# An antibody Fv against a scallop angiopoietin-related protein

Target, angiopoietin-related protein 7-like from Pectinidae (possibly a single domain): MDGGWTVSVCDMDGGWTIIQQRLAGFTEFDQTWMNYKLGFGKPYEADFWLGNENIWRLTNAAGIQKPYTLRVELTSAEGETRFAEYGYFRIEDEYNGYRLVIGNYSGNAGDAMQTQNGTKFSTGNYDHAMIMNSNCALDRSGGWWFTDCNHANLNGAYKPGSGHNGIFWDTWKEAIDSIKEVRMMIRRGD

Starting Fv: VH: QVQLVQSGAEVKKPGASVKVSCKASGYTFTSSVIHWVRQAPGQGLEWMGWINPSGGKTNFAQIFQGRVTLTRDTSISTAYMDLNRLKSDDTAVYYCARRFKEQNTGGGIIMDVWGAGTTVTVSS VL: DIQMTQSPSSLSASVGDRVTITCQASQDIAFMLNWYQQQPGKAPKLLIYDADNLHTGVPSRFSGSGSGTDFTFTISSLQPEDIGTYYCQQQYDKYTFGGGTKLEIK

Predicted complex (target, then binder):
């Protein structure tokens, strides 16, 4: 893999590849476009983002006949867990802004990403959100598929209860509540 | 009507520090990042860093890390750049510039409004 | 860090000439390149953003093209007021400027 990451081999739980993890808060997620492309953090040890180029390659590999499933696992500050699954998940290439293609929701966390489908990725230095005179990625301290700076941002600041730039999934937890643990995982569908 | 007004010229000795101010008007100060860019005499533009006035978050070019401090006072819509341990090669014009996002299609984050610049001269 | 190499470092042209300036990035930066003009004694002014988009109020004789590592800036018919130094600037990672191209009128 370009970007120097190998993550799928160490997760034996049904062949899931972890693409994002928030467990300890030691990794800065307010990163540039280039770093979101290449990936950052420490896979298997701590928080990380796999890299948009790697996610694009995985979800668009030559000969793909079956969509990838995205599973999002969330743990609140109080210890309650919830999840969202999407029966199809991919992103487009860099020249198309790593656009999100997602659908076929199931789970108990609610579908916070529905309105973000079809949206290009934004970072603090390159914002694709459709809000005049606003920079959602800068305001929310992380790269994500922002529409109007709301709905979901799992790449927010790891500071529970501290403000508008926390980790959120609006169908369950708002930014001020900030989610304690996040894992985003993909698996080739069957 | 959007303006960035910078403080006046400074003359400093090697080893001193300088603080340049950048007062914003004509827009909501906390809605846009302020960049700092310098230009030594006869030389090109050099990006130093930015500050987000909303939360005070900063980012720096690697060569300035540890020497530059960026701050702001939201009550007077003013950003500040402090450069310490000055050397003669820090002699330059220092600009502040507003970051602006072009609308309609997203993308493009640009430095659309610039201050007139502040000349800092470091001489023994 | 991403390095930006501009060519030429200076040039001299006559009013009405077509002027071409190039900028090369040390790595692929997609389309994330801007062009600025700096007239003598003045602050820089944005001309082109995201490689080929004309900033509001900029005359149509200015244009940009390119992607990846190779970018071109063009003035289709040089005017007396176009004197100054032109800079490319990437925003793929941080905000590195090119070395500049000084444009003089013959």
């Amino acid at each position: 893999m370009d970007g120097g990451w190998t993550v799928s081999v160490c997760d034996m739980d049904g062949g899931w590849t972890i693409i994002q993890q928030r467990l300890a808060g030691f990794t800065e997620f307010d990163q540039t476009w280039m770093n979101y492309k290449l990936g950052f953090g420490k896979p298997y040890e701590a928080d990380f983002w796999l890299g948009n180029e790697n996610i694009w390659r995985l979800t668009n590999a030559a000969g793909i006949q079956k969509p990838y499933t995205l599973r999002v696992e969330l743990t609140s500050a109080e210890g309650e867990t919830r999840f969202a699954e999407y029966g199809y998940f991919r992103i487009e290439d860099e020249y198309n802004g790593y656009r999100l293609v997602i659908g076929n929701y199931s789970g108990n966390a609610g579908d916070a990403m529905q309105t973000q489908n079809g949206t290009k990725f934004s970072t603090g230095n390159y914002d694709h959100a459709m809000i005049m005179n606003s920079n959602c990625a800068l305001d929310r301290s992380g790269g994500w598929w922002f529409t109007d700076c709301n709905h979901a941002n799992l790449n927010g600041a790891y500071k529970p209860g501290s403000g508008h730039n926390g980790i959120f999934w609006d169908t369950w937890k708002e930014a001020i509540d900030s989610i304690k643990e996040v894992r985003m995982m993909i698996r080739r569908g069957d | 009507q959007v303006q960035l007004v910078q403080s006046g010229a400074e003359v400093k000795k090697p080893g001193a520090s300088v603080k340049v101010s950048c007062k914003a008007s004509g827009y909501t100060f906390t809605s846009s990042v302020i960049h700092w860019v310098r230009q030594a005499p006869g030389q090109g533009l050099e990006w130093m860093g930015w500050i987000n006035p909303s939360g005070g978050k900063t980012n720096f070019a690697q060569i300035f890390q540890g020497r530059v401090t960026l701050t702001r006072d939201t009550s007077i819509s003013t950003a500040y750049m402090d450069l310490n341990r000055l050397k003669s090669d820090d002699t330059a014009v220092y600009y502040c510039a507003r970051r602006f996002k072009e609308q309609n299609t997203g993308g493009g984050i640009i430095m659309d409004v610039w201050g007139a610049g502040t000349t800092v001269t470091v001489s023994s | 860090d991403i390095q930006m190499t501009q060519s030429p470092s200076s040039l001299s042209a006559s009013v009405g000439d077509r002027v071409t300036i190039t900028c090369q990035a040390s790595q692929d930066i997609a389309f994330m390149l801007n062009w600025y003009q700096q007239q003598p004694g003045k602050a820089p002014k944005l001309l082109i953003y995201d490689a080929d988009n004309l900033h509001t109020g900029v005359p149509s004789r200015f244009s940009g093209s390119g992607s990846g590592t190779d970018f071109t800036f063009t003035i289709s018919s040089l005017q007396p007021e176009d004197i100054g130094t032109y800079y490319c600037q990437q925003q793929y990672d941080k905000y590195t400027f090119g070395g500049g191209t000084k444009l003089e009128i013959k």

The site combines helical residues (W33, M34, K37, L138, D139) with loops that include D30, T32, E94, Y95 and the stretch from G124 to N133. Binder residues always carry VH or VL, and all others belong to the target. Numbering is sequential along each chain, without an antibody numbering scheme.

All structures and outcomes here are computed, with binding judged from modelled interfaces rather than measured. Each variant is compared with the template, the best design up to that point.

## CDR-L3 and its neighbouring loops

What does VL Y92A do?

Prediction: The variant ranks worse. In CDR-L3, VL Y92 lies against W33, M34 and E94, hydrogen-bonds to K37 and E94, and uses its backbone to bond with M34 and N125. With alanine, no reliable binding arrangement emerges. A methyl group is probably too small to support this part of the interface.

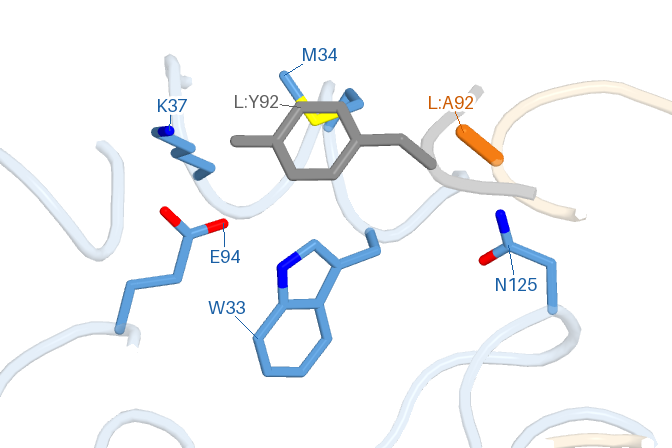
VL Y92A near W33, M34, K37, E94 and N125, with the old side chain gray, the new one orange and target residues blue. Throughout, dashed lines are the polar contacts of just the one model drawn; some don't hold up in repeat predictions, and the text doesn't count them.

How do VH N52Q, VH G108I, VH I109M and VL D28Q fare together?

Prediction: The combination is predicted to be damaging, and its placement is uncertain. In the template, VH N52 grazes L138, VH G108 grazes Y126, VH I109 rests on N125 and VL D28 hydrogen-bonds to Y95. Branched isoleucine might restrict CDR-H3 where glycine allows flexibility, but no substitution can be singled out.

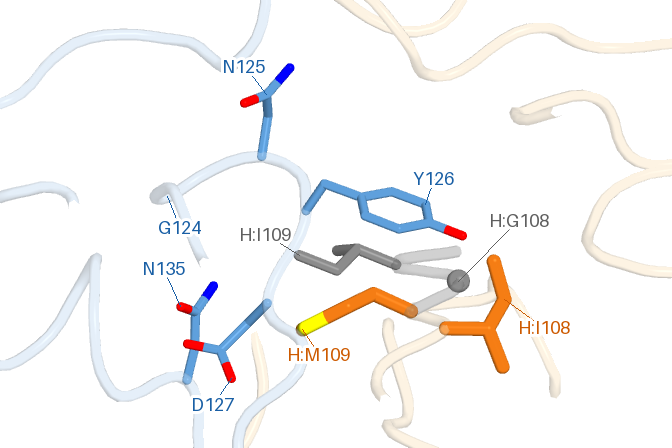
VH I109M and VH G108I near N125, Y126 and D127.

What follows from VL Y95R?

Prediction: Predicted affinity decreases. Tyrosine and arginine at this CDR-L3 position both only brush N125, and VH F100 gains contact with N133. These contacts do not explain the decline.

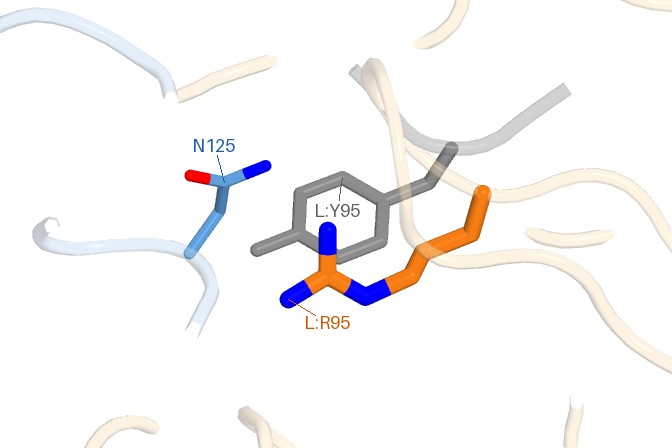
VL Y95R beside N125.

## CDR-L1 and the surrounding contacts

What happens with VL F31W?

Prediction: The modelled interface improves greatly, and this variant becomes the template. Phenylalanine in CDR-L1 sits against Y95 and Y126. Tryptophan keeps both, reaches E94 and hydrogen-bonds to Y126. Its broader ring and indole NH probably suit this aromatic yet polar patch, outweighing the lost contacts of VH V33 with L138, VL A30 with Y95 and VL Q91 with Y126.

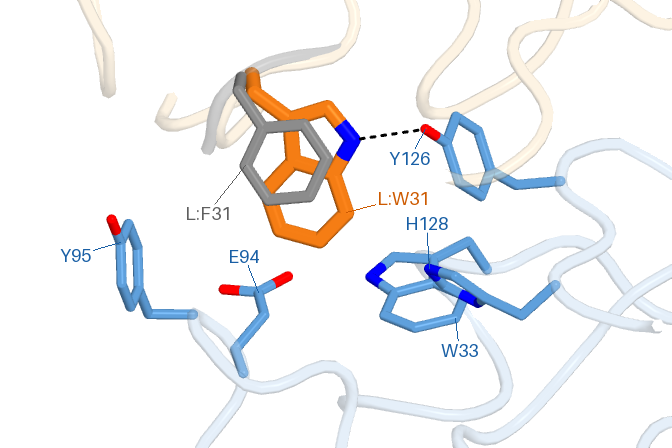
VL F31W among W33, E94, Y95, Y126 and H128.

What is the joint effect of VH S54R, VH K101T, VH I109L and VL Y92I?

Prediction: The variant outperforms the template in silico, and all four substitutions carry forward. In CDR-H2, VH R54 forms a salt bridge with D139, where serine had no lasting contact. VH T101 merely skims N133, giving up lysine's salt bridge with D127 and hydrogen bond to the A129 backbone. VH L109 rests on N125, whereas isoleucine lay against Y126 in the outgoing template.

VL I92 retains the packing against W33 and M34 and both backbone bonds, but loses tyrosine's contacts with K37 and E94. VL D28 now pairs with K37. Credit cannot be divided, though the comparison with alanine suggests that hydrophobic bulk at VL 92 matters more than a hydroxyl.

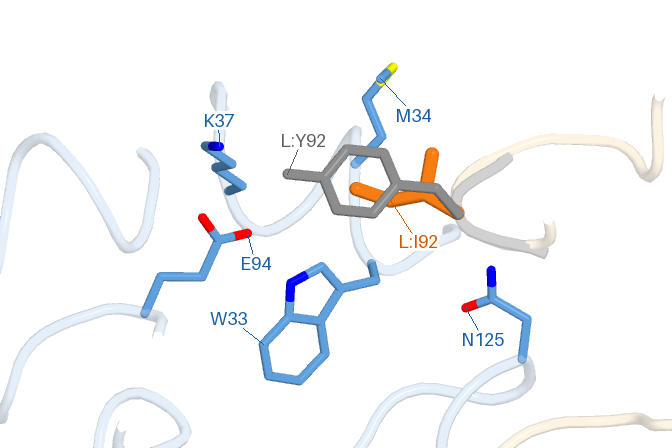
VL Y92I near W33, M34, K37, E94 and N125.

## CDR-H3 and the light-chain loops

Does VH Q103K make a difference?

Prediction: It is predicted to be tolerated, ranking about level, and the template stays. Neither side chain at this CDR-H3 position holds a persistent target contact, so the added charge apparently has no partner.

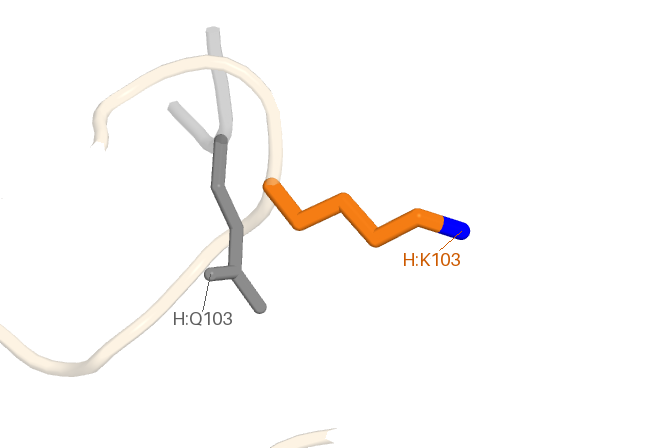
VH Q103K, with no target residue close enough to be drawn.

How does VL D50N fare?

Prediction: Predicted affinity decreases sharply. VL D50 in CDR-L2 packs against Y126 and hydrogen-bonds to it, while the asparagine variant has no dependable docked structure. The side chains are similar in size, which suggests that the charged carboxylate, a stronger hydrogen-bond acceptor, matters here.

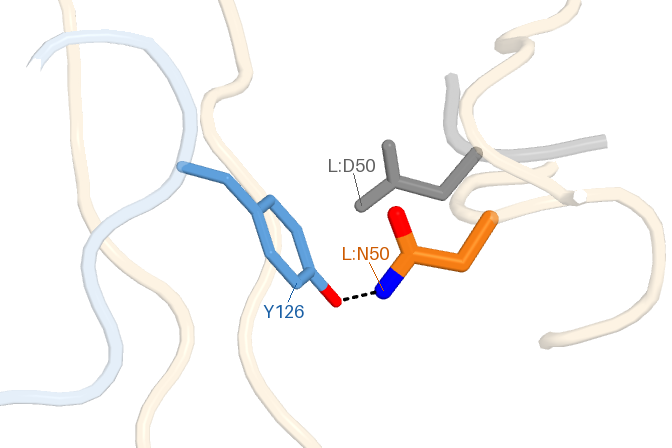
VL D50N beside Y126.

What comes of combining VH E102Q, VL A30E, VL Q91N and VL Y95T?

Prediction: The variant ranks far worse and cannot be placed with confidence. In the template, VH E102 brushes M132 and N133, VL A30 sits on Y95, VL Q91 bonds to N125 through its backbone, and VL Y95 grazes N125. Glutamate at VL 30 could be repelled by nearby E94, although its effect is not isolated.

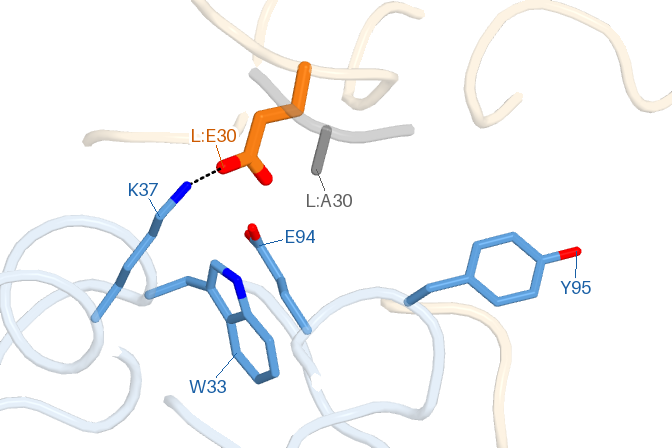
VL A30E near W33, K37, E94 and Y95.

What about VH S31G, VH L109Q, VL Q27K and VL D28G?

Prediction: The modelled interface deteriorates markedly. VH 31 still lacks a stable contact, VH 109 still rests on N125, and VL 27 still grazes M34. Glycine at VL 28 only skims M34 and K37, removing both the salt bridge with K37 and a like-charge approach to E94. VL A30 gains packing with E94, and VL Y95 with N125. The missing salt bridge is a plausible cause, but the other substitutions may contribute.

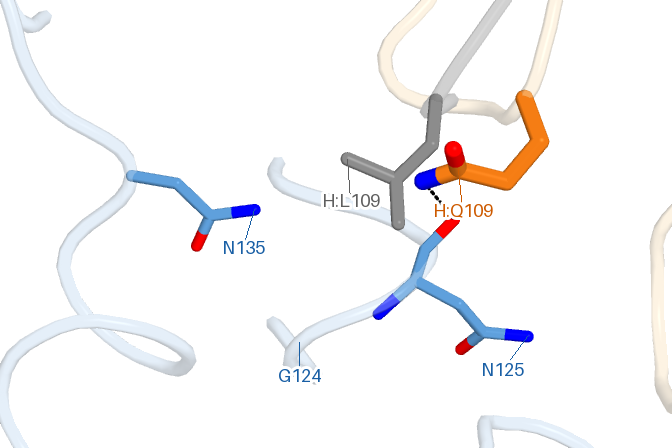
VH L109Q near G124, N125 and N135.

## Around target residues 125 to 133

What does VH G108K do?

Prediction: It underperforms in silico. Glycine lightly touches N125 and Y126, whereas lysine just reaches D127 without forming a salt bridge. VL Q91 gains a hydrogen bond to the N125 backbone, but VH G107 loses its backbone bond with D127. A side chain at VH 108 may disturb the local shape of CDR-H3.

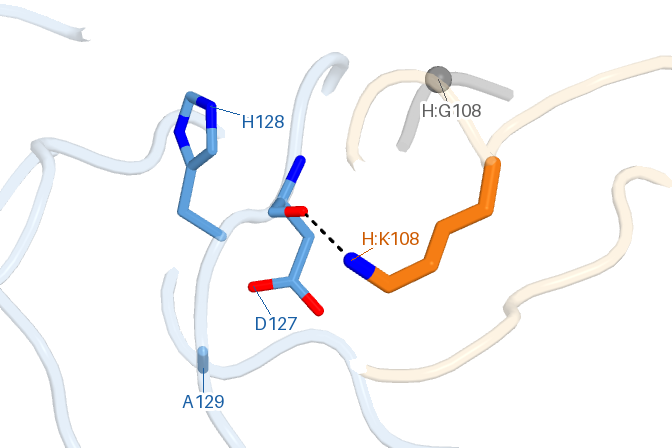
VH G108K near D127, H128 and A129, with the old binder overlaid on the new pose.

And next door, what does VH G107N do?

Prediction: Predicted affinity is essentially unchanged, so the template stays. Asparagine preserves glycine's backbone bond with D127 and adds packing against Y126, D127 and H128, while VH R99 picks up M130. There seems to be room for a modest side chain, but extra contacts bring no evident benefit.

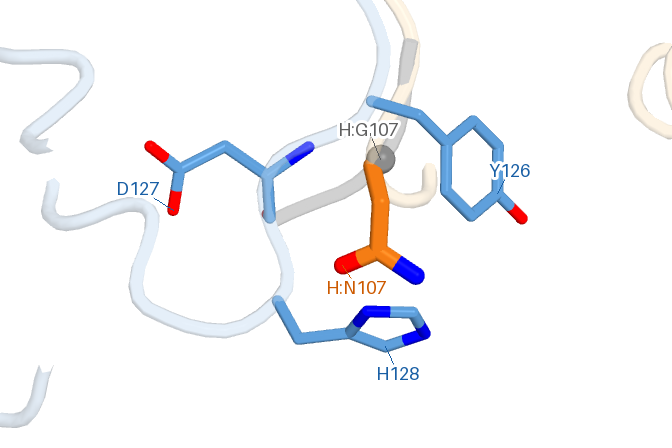
VH G107N beside Y126, D127 and H128.

How do VH T101V, VH N104A, VH G107F and VL D93S perform together?

Prediction: They are predicted to be highly damaging, leaving no trustworthy pose. In the template, VH T101 skims N133 and VH G107 bonds to the D127 backbone. VH N104 rests on M132 and bonds to the I131 backbone, while VL D93 bonds to T32 and packs against T32 and M34. Shortening these last two polar side chains could cost both hydrogen bonds, though individual effects remain unknown.

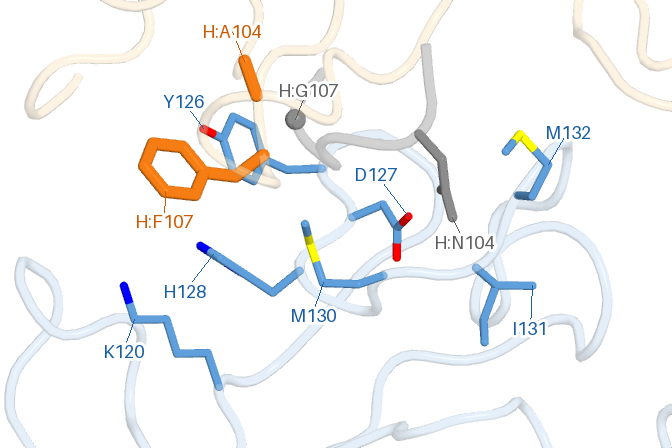
VH G107F and VH N104A near Y126, D127, I131 and M132, with the variant overlaid on the earlier pose.

What results from VH N52V, VH G107M, VH G108W and VL Q27L?

Prediction: The variant ranks far worse, with its position on the target unresolved. The template has VH N52 against L138, VH G107 bonded to D127, VH G108 close to N125 and Y126, and VL Q27 grazing M34. Replacing adjacent glycines with large side chains may crowd CDR-H3. That fits the lysine result at VH 108 without proving the cause.

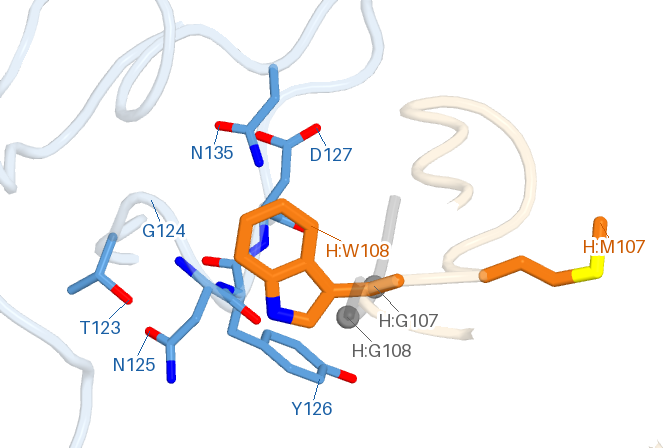
VH G108W and VH G107M near N125, Y126 and D127, with the variant overlaid on the earlier pose.

What happens with VH R54S, VH T101D, VH N104D and VL A30G?

Prediction: Predicted affinity decreases steeply, and no credible complex emerges. The substitutions remove the arginine that pairs with D139 and the methyl that touches Y95. Aspartate replaces both VH T101, near N133, and VH N104, and cannot donate a side-chain hydrogen bond to the I131 backbone as asparagine can. Added negative charge near D127 might also hurt, but these explanations cannot be separated.

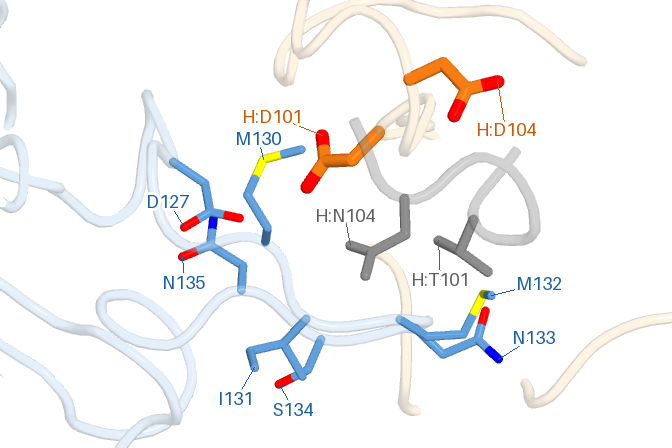
VH N104D and VH T101D near D127, I131, M132 and N133, with the variant overlaid on the earlier pose.

## The T32, Y126 and L138 patches

What is the effect of VL K94Y?

Prediction: It is predicted to be advantageous and joins the template. Lysine in CDR-L3 has no consistent target contact, but tyrosine settles against T32, and VH W50 gains packing with L138. The flat ring probably covers T32 better than a flexible, charged side chain does.

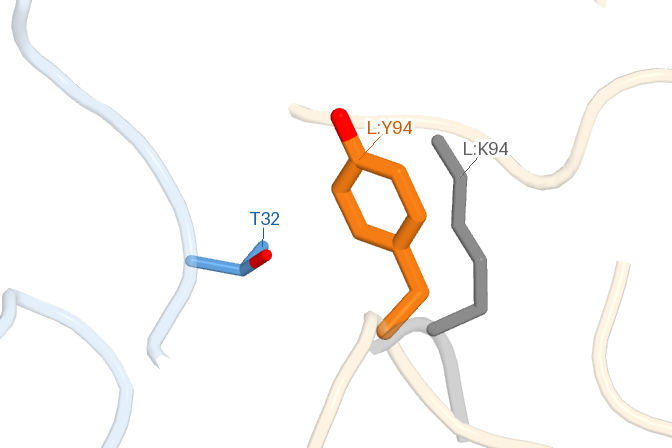
VL K94Y beside T32.

How does VL D50N fare on this template?

Prediction: It again underperforms by a wide margin in silico. This time the model shows asparagine keeping the hydrogen bond to Y126 but losing the packing, while VH N104 loses contact with M132. Both tests suggest that a neutral amide is a poor stand-in for the carboxylate, even when a hydrogen bond survives.

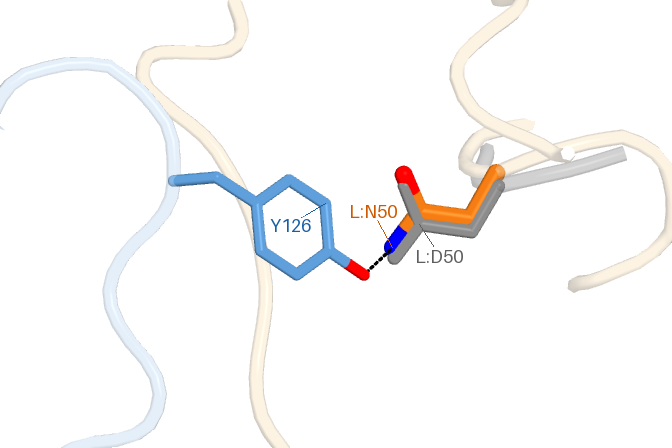
VL D50N next to Y126.

What do VH N52Y, VH N104W, VH L109S and VL Y94Q do together?

Prediction: The modelled interface deteriorates. VH Y52 keeps L138 and adds packing and a hydrogen bond with D139. VH K57 gains bonds to S141 and the L138 backbone, and VL I2 meets M34. However, VH W104 retains only M130, losing asparagine's contacts with I131 and M132. VH S109 and VL Q94 loosen their hold on N125 and T32 respectively, and VH G107 loses its D127 bond. These losses apparently outweigh the gains.

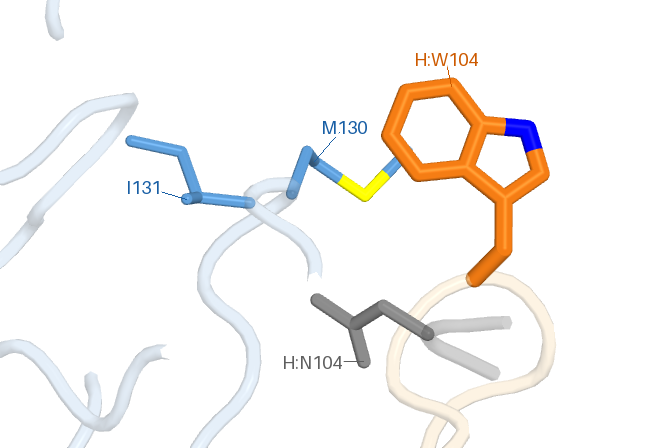
VH N104W near M130 and I131, with the old binder overlaid on the new pose.

## What this target wants from a binder

The best design carries VH S54R, VH K101T, VH I109L, VL F31W, VL Y92I and VL K94Y. It ranks far better than the start and has a confidently predicted interface.

Final Fv: VH: QVQLVQSGAEVKKPGASVKVSCKASGYTFTSSVIHWVRQAPGQGLEWMGWINPRGGKTNFAQIFQGRVTLTRDTSISTAYMDLNRLKSDDTAVYYCARRFTEQNTGGGLIMDVWGAGTTVTVSS VL: DIQMTQSPSSLSASVGDRVTITCQASQDIAWMLNWYQQQPGKAPKLLIYDADNLHTGVPSRFSGSGSGTDFTFTISSLQPEDIGTYYCQQQIDYYTFGGGTKLEIK

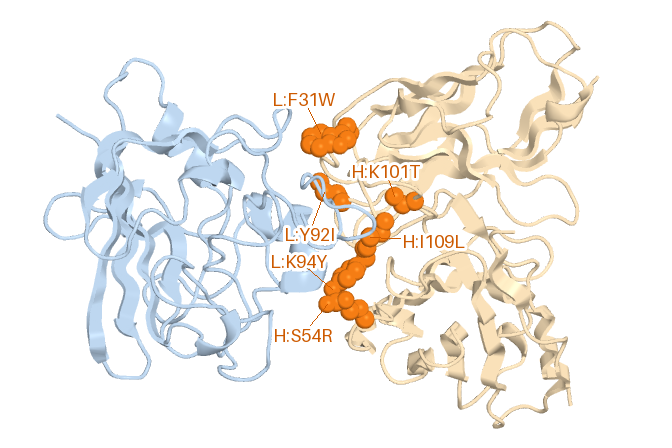
The whole final complex, with the target pale blue, the binder pale orange and side chains that differ from the start as orange spheres.

The predictions most clearly favor tryptophan at VL 31 against E94, Y95 and Y126, aspartate at VL 50 facing Y126, and tyrosine at VL 94 over T32. They also favor a substantial hydrophobic side chain at VL 92 against W33 and M34, and glycine at VH 108, with the neighbouring VH 107 backbone bonded to D127.

Support is less direct for residues changed only in groups: arginine at VH 54 for D139, aspartate at VL 28 for K37, aspartate at VL 93 for T32, asparagine at VH 104 for the I131 backbone, and leucine at VH 109 against N125.

The predictions argue against neutralizing VL D50, shrinking VL 92 to alanine, putting arginine at VL 95 or adding bulk at VH 108. Lysine at VH 103 and asparagine at VH 107 appear tolerated, but offer no predicted gain.